Researcher: The target is an acetate kinase from Lactobacillaceae: MSKVLIVNAGSSLLKFKLFDMPKEDVLADGEIERLNMPGSIVKVKYGDGQVYKTVEDNIDYERSAAIMLNGLKDLEAV

The starting binder is an antibody Fv: VH: EVQLVQSGAEVKKPGSSVKVSCKASGYTFTNFRIHWVRQAPGQGLEWIGYIILYSGNTKYAQKFQGRVTLTSDKSTSTAYMELSSLRSEDTAVYYCARLLQVFSHETVWGQGTTVTVSS VL: DIQMTQSPSSLSASVGDRVTITCRASEHIENFLSWYQQKPGKVPKLLIYNAKKLQEGVPSRFSGSGSGTDFTLTISSLQPEDVATYYCQHYYDLAPTFGQGTRLEIK

Co-folded model of the target and the binder:
């Protein structure tokens, strides 16, 4: 059993999905919107329908990666 | 709602061991971490370690490695903390808790279990 | 394990005073820091998470600031019910350690 993290990074959006392979079950599905803007939005779905949402001003690329990687570590998904 | 209910107070002699239980209810996913934290009289909060209730995976604070053992019984949703080679400085209230994570900001504390170590 | 150092260890202030408590982490922890209030004989109560976000039901006189390694809890106008010990805690990694605490008293 292995886990695969897929990250799509754009200029204003970072999306990620963590898969449990080979079944392709989605363990976590998240996005960070409005990068480098006031009111950046973090949204993550995980577990058995748990939803996390928060707002933080001016999330840059480095900050978004920290949120993603530390959050996924907490889930024992990484 | 998540609830954590702990076993009752214990009085122990130096050199013995203590085992405290923590029964969890109201949670909805298998990655539920139960943390253990202690507080000696008049002192601060001290993180001991955690166990993931269903997998049994543990992590210990460096200070407690070798003396503490965390276990779980997933059929009863109960976590256990065992501390060995007790000394008077282990006298404390021992808490189990759900603590903050990056994607989860809900916290829950057990009521605490007083462990007194005296001759 | 990441070390969390609070300052001061204790302080005494008058009702209405502005109170500031600091917390320093031994490593950069982003904003993954919380503040707890603990009154005698009670379990700790979460006040602030993500360094600056006020927990629901907590009075607005409490606020948090900082990121990286240096963090501050502020009480804008001290009230009698704020007598407690205050702790910072990080959740940057899987070993969420506490500061040693700051005991706050009314003069």
């Amino acid at each position: 059993m292995s886990k695969v993290l897929i990250v799509n990074a754009g200029s204003s959006l970072l999306k990620f999905k963590l898969f449990d392979m080979p079944k392709e079950d989605v363990l976590a599905d998240g996005e960070i919107e409005r990068l480098n803007m006031p009111g950046s939005i973090v949204k993550v779905k995980y577990g058995d329908g748990q939803v996390y949402k928060t707002v933080e001003d001016n999330i840059d690329y480095e900050r978004s990666a920290a949120i993603m990687l530390n959050g996924l570590k907490d889930l024992e998904a990484v | 709602e998540v609830q954590l209910v702990q076993s009752g107070a214990e009085v122990k002699k130096p050199g013995s061991s203590v085992k405290v239980s923590c029964k969890a209810s109201g949670y909805t996913f298998t990655n539920f971490r139960i943390h253990w934290v202690r507080q000696a009289p008049g002192q601060g909060l001290e993180w001991i370690g955690y166990i993931i209730l269903y997998s049994g995976n543990t992590k210990y604070a460096q200070k407690f490695q070798g003396r503490v053992t965390l276990t779980s019984d997933k059929s009863t949703s109960t976590a256990y903390m065992e501390l060995s080679s007790l000394r008077s400085e282990d006298t404390a209230v021992y808490y189990c808790a759900r603590l903050l994570q990056v994607f989860s900001h809900e916290t829950v504390w057990g009521q605490g279990t007083t462990v007194t170590v005296s001759s | 394990d990441i070390q969390m150092t609070q300052s001061p260890s204790s302080l005494s202030a008058s009702v209405g005073d502005r109170v500031t408590i600091t917390c320093r982490a031994s490593e950069h922890i982003e904003n993954f820091l919380s503040w707890y209030q603990q009154k005698p004989g009670k379990v700790p109560k979460l006040l602030i998470y993500n360094a600056k976000k006020l927990q629901e039901g907590v009075p607005s006189r409490f606020s948090g600031s900082g990121s990286g390694t240096d963090f501050t809890l502020t009480i804008s106008s001290l009230q009698p019910e704020d007598v407690a010990t205050y702790y910072c805690q990080h959740y940057y990694d899987l070993a969420p350690t506490f500061g040693q605490g700051t005991r706050l008293e009314i003069k």

Where does it sit?

Modeller: Against a target helix running from Arg63 to Leu75, and strands bearing Val44, Tyr46, Tyr52 and Glu56. Binder residues are marked HC (heavy chain) or LC (light chain) and numbered sequentially along each; unmarked residues are the target's. All structures and binding effects here are computed, not measured. The reference is the best design so far.

Researcher: Take glutamine in place of HC Phe29, leucine in place of HC Asn31 and histidine in place of HC Phe103. Which binds more tightly, mutant or reference?

Modeller: The reference, by a wide predicted margin; the mutant has no reliable pose. HC Phe29 lay against Gln50, HC Asn31 hydrogen-bonded to the Leu75 backbone, and HC Phe103 filled a pocket of Val44, Tyr46, Tyr52, Gly71, Leu72 and Leu75. Polar histidine may suit that greasy pocket poorly, but the substitutions cannot be separated.

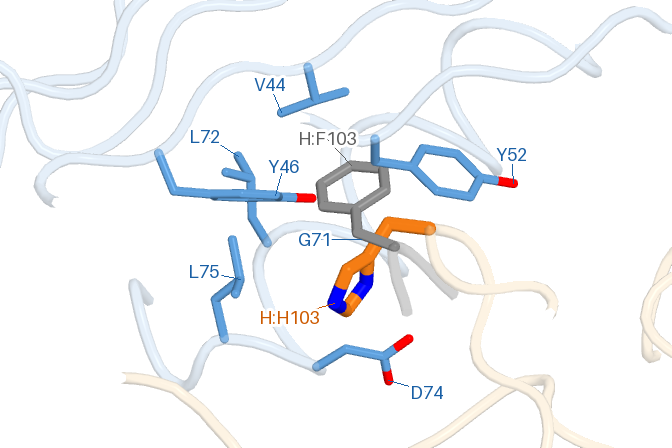
Histidine (orange) in place of HC Phe103 (gray), with target residues including Val44, Tyr46 and Leu75 in blue. Dashes in these pictures mark polar contacts in a single prediction; the discussion ignores those that don't recur across predictions.

Researcher: Does binding improve with isoleucine in place of both HC Arg33 and HC Phe103, and glycine in place of HC Ile52?

Modeller: No, it is predicted to be far worse, with no dependable pose. HC Ile52 had no steady contact, but the pocket's aromatic ring is gone, as is the arginine that bonded to the Asp74 backbone. Either could matter.

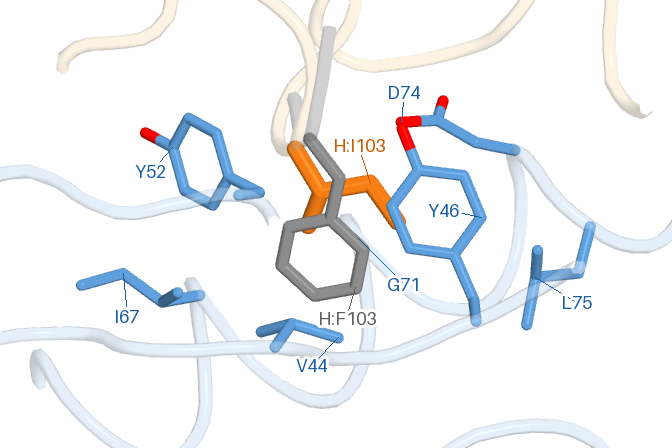
Isoleucine in place of HC Phe103, near Val44, Tyr46 and Tyr52.

Researcher: Would serine in place of LC Asn31 be a step backward?

Modeller: No, a predicted step forward, and it becomes the reference. Asparagine hydrogen-bonded to Glu56 and Arg63. Serine keeps the Arg63 bond, and LC Asn50 now bonds to both, although LC Glu30 loses its salt bridge to Arg63. The smaller side chain may make room for LC Asn50.

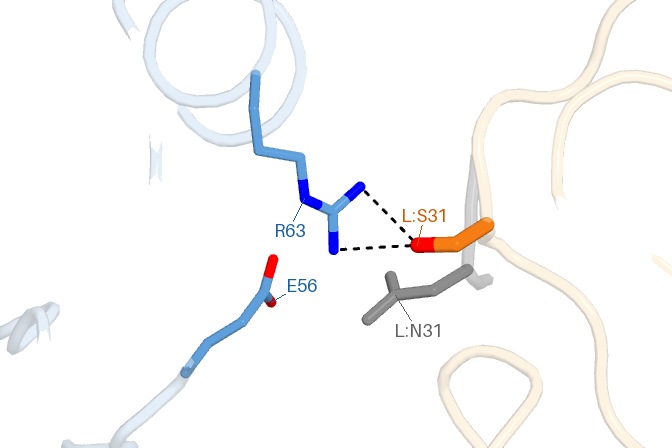
Serine in place of LC Asn31, with Glu56 and Arg63.

Researcher: How does the reference compare with tyrosine in place of HC Arg33, phenylalanine in place of HC Tyr50 and histidine in place of LC Phe32?

Modeller: The reference is predicted to bind far better, and the mutant cannot be placed with confidence. HC Tyr50 had no steady contact, whereas HC Arg33 bonded to Asp74 and LC Phe32 rested on Asn70. No single substitution can be blamed.

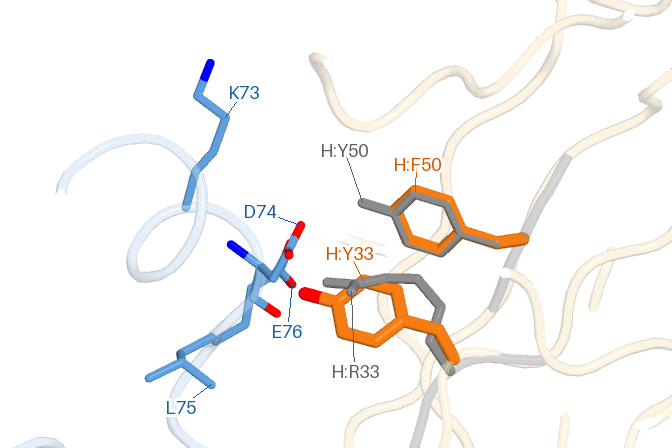
Tyrosine in place of HC Arg33 and phenylalanine in place of HC Tyr50, overlaid on the reference pose near Asp74 and Glu76.

Researcher: Do serine in place of HC Thr30, aspartate in place of HC Ser55 and tyrosine in place of LC Phe32 help?

Modeller: No, predicted binding falls sharply and the pose is uncertain. HC Thr30 had no steady contact and HC Ser55 only grazed Val78. That casts suspicion on the ring against Asn70, though the added charge could also matter.

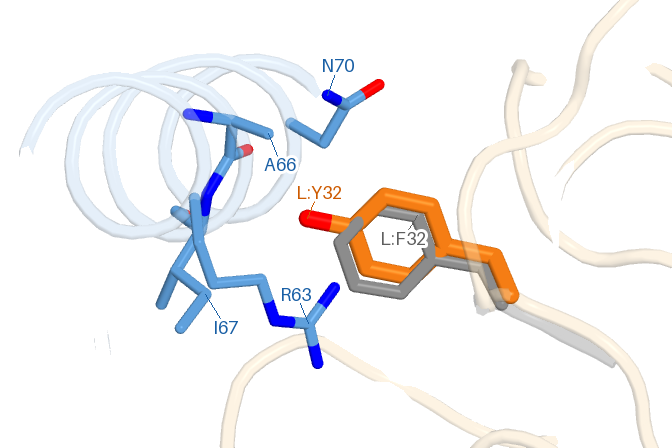
Tyrosine in place of LC Phe32, overlaid on the reference pose beside Ala66 and Asn70.

Researcher: Is tyrosine in place of LC Phe32 a setback by itself?

Modeller: Yes, a large one in the model. The ring still meets Asn70, and LC Glu30 gains a hydrogen bond there. But LC Glu30 leaves Ala66, and LC Asn50 loses its bonds to Glu56 and Arg63. The extra hydroxyl seems to disturb the neighbouring contacts.

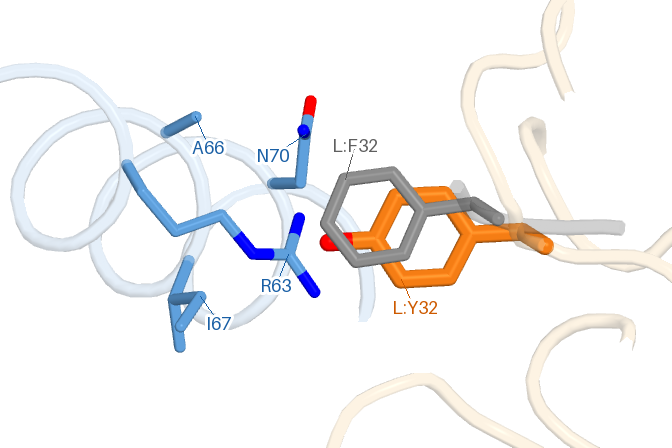
Tyrosine in place of LC Phe32, with Arg63, Ala66, Ile67 and Asn70.

Researcher: Which is tighter, the reference or a mutant with valine in place of LC Phe32?

Modeller: The reference, by far, in the prediction; no convincing pose emerges for the mutant. Valine is hydrophobic but probably too short to cover the helix at Asn70 as phenylalanine does.

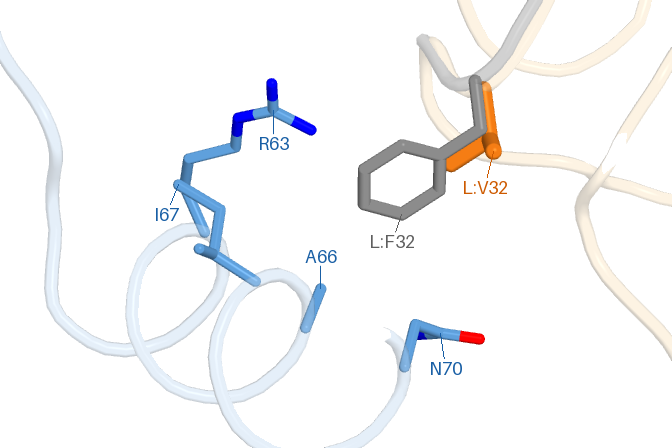
Valine in place of LC Phe32, overlaid on the reference pose near Ile67 and Asn70.

Researcher: Does proline in place of LC Tyr92 improve binding?

Modeller: No, it is predicted to weaken it. Both residues lean on Asn70, and HC Asn31 even gains contacts with Gly47 and the Asp48 backbone, so the contacts don't explain the loss. Proline may constrain the loop unfavourably.

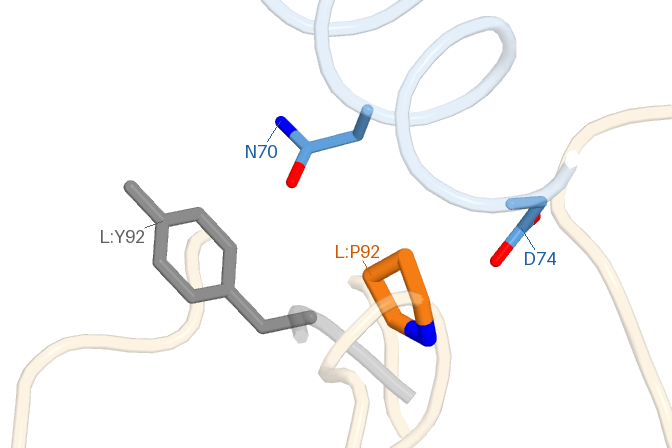
Proline in place of LC Tyr92, with Asn70 and Asp74.

Researcher: Would tyrosine in place of HC Arg33, on its own, be a step backward?

Modeller: Yes, predicted binding worsens greatly, leaving no trustworthy pose. Arginine donated a hydrogen bond to the Asp74 backbone, and its flexible, positive side chain plausibly suits the acidic Asp74 and Glu76 better than a neutral ring.

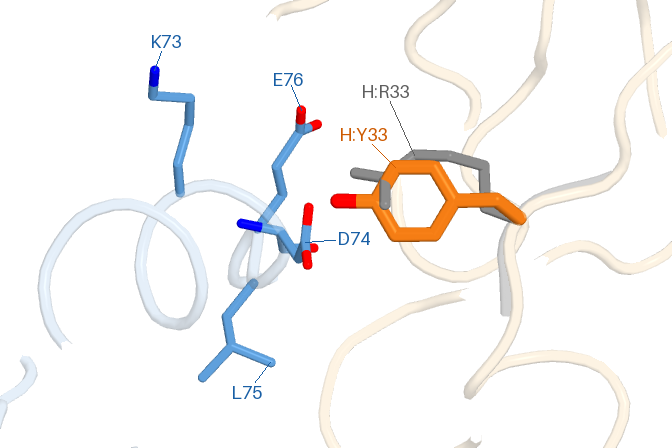
Tyrosine in place of HC Arg33, overlaid on the reference pose near Asp74 and Glu76.

Researcher: Compare tryptophan in place of HC Phe103, plus asparagine in place of HC Ser104, with the reference.

Modeller: The mutant is predicted to bind far more tightly and becomes the reference. Tryptophan keeps phenylalanine's packing and backbone bond to Tyr46, adds Phe16, Ala28, Met68 and Leu75, and hydrogen-bonds to the Ile67 backbone. HC Asn104, like serine, only brushes the strands. HC Thr30 gains bonds to Asp48, while HC Val102 loses one to Tyr52. A better-filled pocket is the likely explanation, though the two substitutions came together.

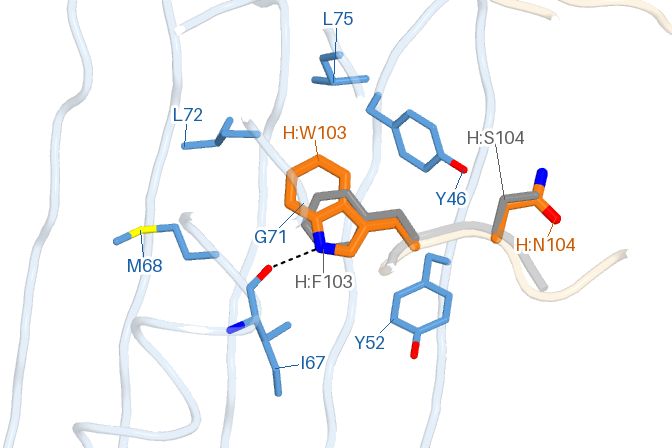
Tryptophan in place of HC Phe103 and asparagine in place of HC Ser104, with Tyr46, Tyr52, Ile67 and Met68.

Researcher: Does leucine in place of HC Val102 strengthen binding?

Modeller: No, the model makes it much weaker and finds no secure pose. Valine sits against Ile67, Asn70 and Gly71, with its backbone bonded to Asp74. So close to the helix, a longer side chain probably lacks room.

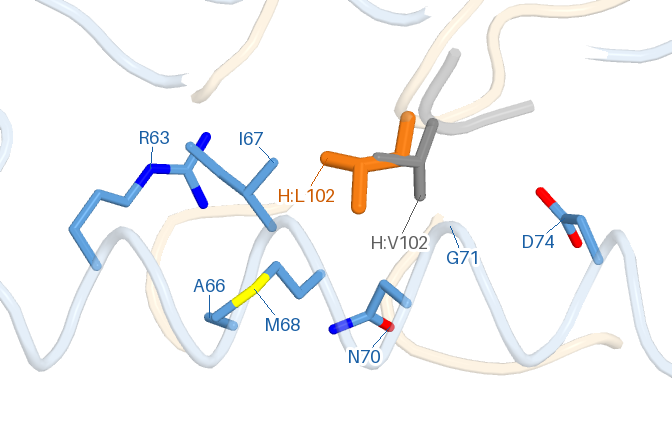
Leucine in place of HC Val102, near Ile67, Asn70 and Gly71.

Researcher: Would isoleucine in place of HC Trp103 lose ground?

Modeller: Yes, a great deal by prediction, and the pose becomes unreliable. Isoleucine lacks the indole's reach and its hydrogen-bond donor for Ile67, so being hydrophobic appears not to be enough.

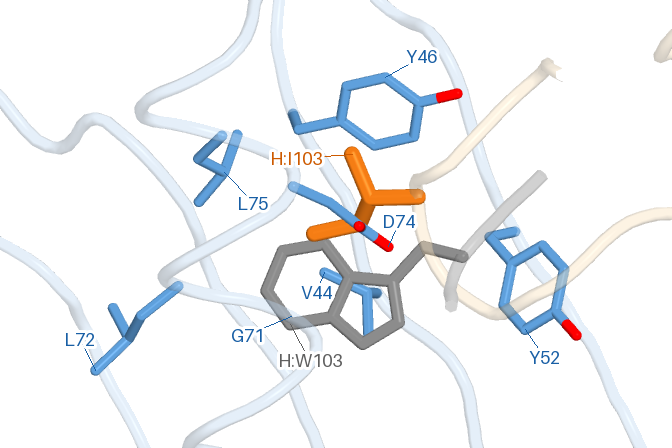
Isoleucine in place of HC Trp103, with Val44, Tyr46 and Leu72.

Researcher: Take methionine in place of HC Gln101, phenylalanine in place of HC Trp103 and tryptophan in place of LC Glu30. Mutant or reference?

Modeller: The reference is expected to be far tighter. Methionine touches Asp74 as glutamine did. LC Trp30 removes a like-charge pairing with Glu62 and spreads over Glu62, Arg63 and Ala66. However, phenylalanine gives up Phe16, Ala28, Met68, Leu72 and the Ile67 bond, and HC Thr30 releases Asp48. The emptier pocket may outweigh the gains.

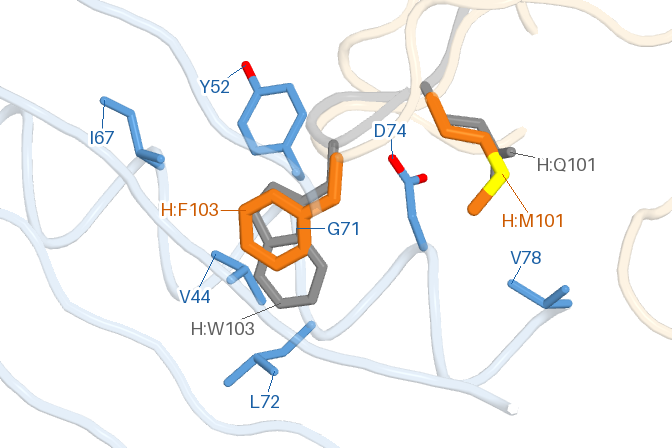
Phenylalanine in place of HC Trp103 and methionine in place of HC Gln101, near Val44, Tyr52 and Asp74.

Researcher: Is binding better with tyrosine in place of HC Asn57 and aspartate in place of LC Phe32?

Modeller: No, far worse in the model. HC Asn57 skimmed Glu76, and tyrosine now contacts Ala77. Aspartate hardly reaches Asn70, where phenylalanine covered both it and Ala66. LC Glu30 regains its Arg63 salt bridge, but the heavy chain loses contacts at Asp48 and Gln50. The missing ring is a plausible cause, given the valine result.

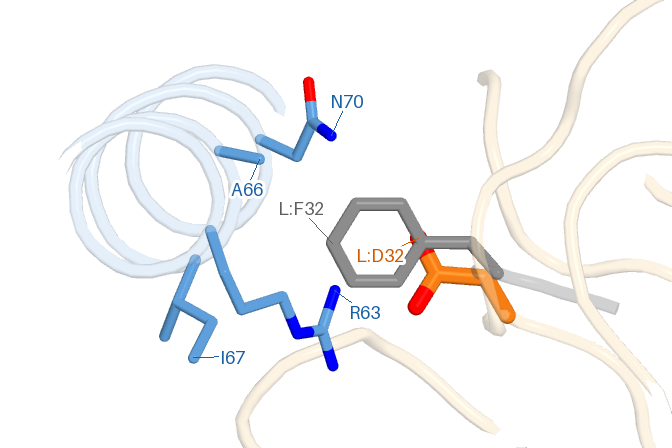
Aspartate in place of LC Phe32, with Ala66 and Asn70.

Researcher: Would tyrosine in place of HC Phe29, asparagine in place of HC Ile52 and phenylalanine in place of LC Lys53 be a step backward?

Modeller: No, predicted binding improves, and all three enter the reference. HC Asn52 hydrogen-bonds to Glu76, which isoleucine only grazed. LC Phe53 trades lysine's bond to the Val55 backbone for packing on Glu56, and HC Tyr29 loosens the contact with Gln50. HC Arg33 gains a salt bridge to Asp74, and HC Asn31 a bond to the Leu75 backbone. A richer polar network may explain the gain, but no substitution is isolated.

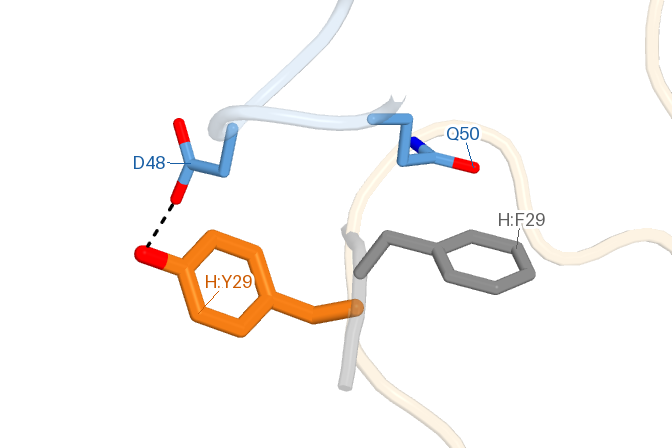
Tyrosine in place of HC Phe29, near Asp48 and Gln50.

Researcher: Which is tighter, the reference or a mutant with phenylalanine in place of both HC Trp103 and LC Asp93, and serine in place of HC Asn104?

Modeller: The prediction favours the reference. LC Phe93 lies against Leu69, Asn70 and Lys73, where aspartate just brushed Lys73, and HC position 104 stays peripheral. But the deep pocket contacts and Ile67 bond vanish again, along with the HC Arg33 salt bridge to Asp74. New surface packing apparently fails to compensate.

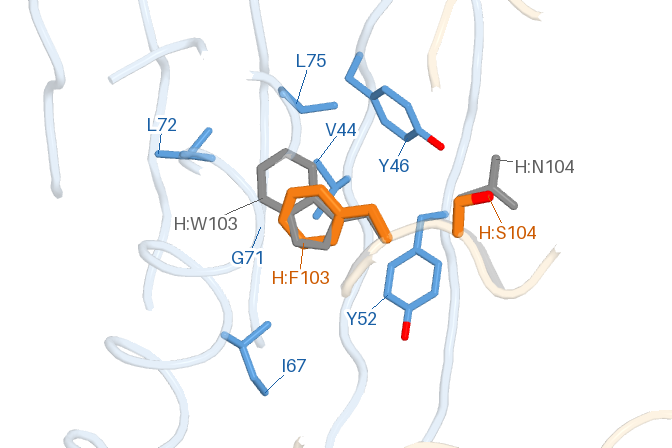
Phenylalanine in place of HC Trp103 and serine in place of HC Asn104, with Tyr46, Tyr52 and Ile67.

Researcher: Which design is best overall?

Modeller: The one carrying HC Tyr29, HC Asn52, HC Trp103, HC Asn104, LC Ser31 and LC Phe53. It has a confidently modelled interface and is predicted to bind far better than the start: VH: EVQLVQSGAEVKKPGSSVKVSCKASGYTYTNFRIHWVRQAPGQGLEWIGYINLYSGNTKYAQKFQGRVTLTSDKSTSTAYMELSSLRSEDTAVYYCARLLQVWNHETVWGQGTTVTVSS VL: DIQMTQSPSSLSASVGDRVTITCRASEHIESFLSWYQQKPGKVPKLLIYNAKFLQEGVPSRFSGSGSGTDFTLTISSLQPEDVATYYCQHYYDLAPTFGQGTRLEIK

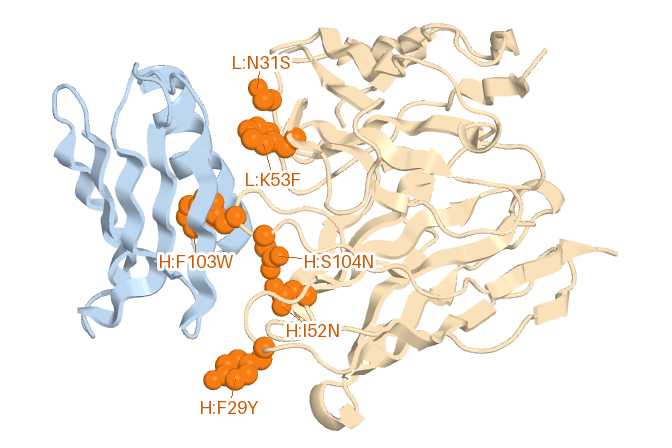
The final complex, target pale blue and binder pale orange, with side chains that differ from the start as orange spheres.

Researcher: What does this target want from a binder?

Modeller: The predictions favour a large aromatic in the pocket between helix and strands, with HC Trp103 both filling it and bonding to the Ile67 backbone. Along the helix they favour compact HC Val102, and the rings of LC Phe32 and LC Tyr92 against Asn70. The acidic Asp74 and Glu76 suit positive HC Arg33 and hydrogen-bond donors such as HC Tyr50, HC Asn52 and HC Asn57. Small, polar LC Ser31 works alongside LC Asn50 at Glu56 and Arg63.

They argue against shrinking HC Trp103, lengthening HC Val102, swapping HC Arg33 for a neutral ring, putting proline at LC position 92, or altering LC Phe32, even by one hydroxyl.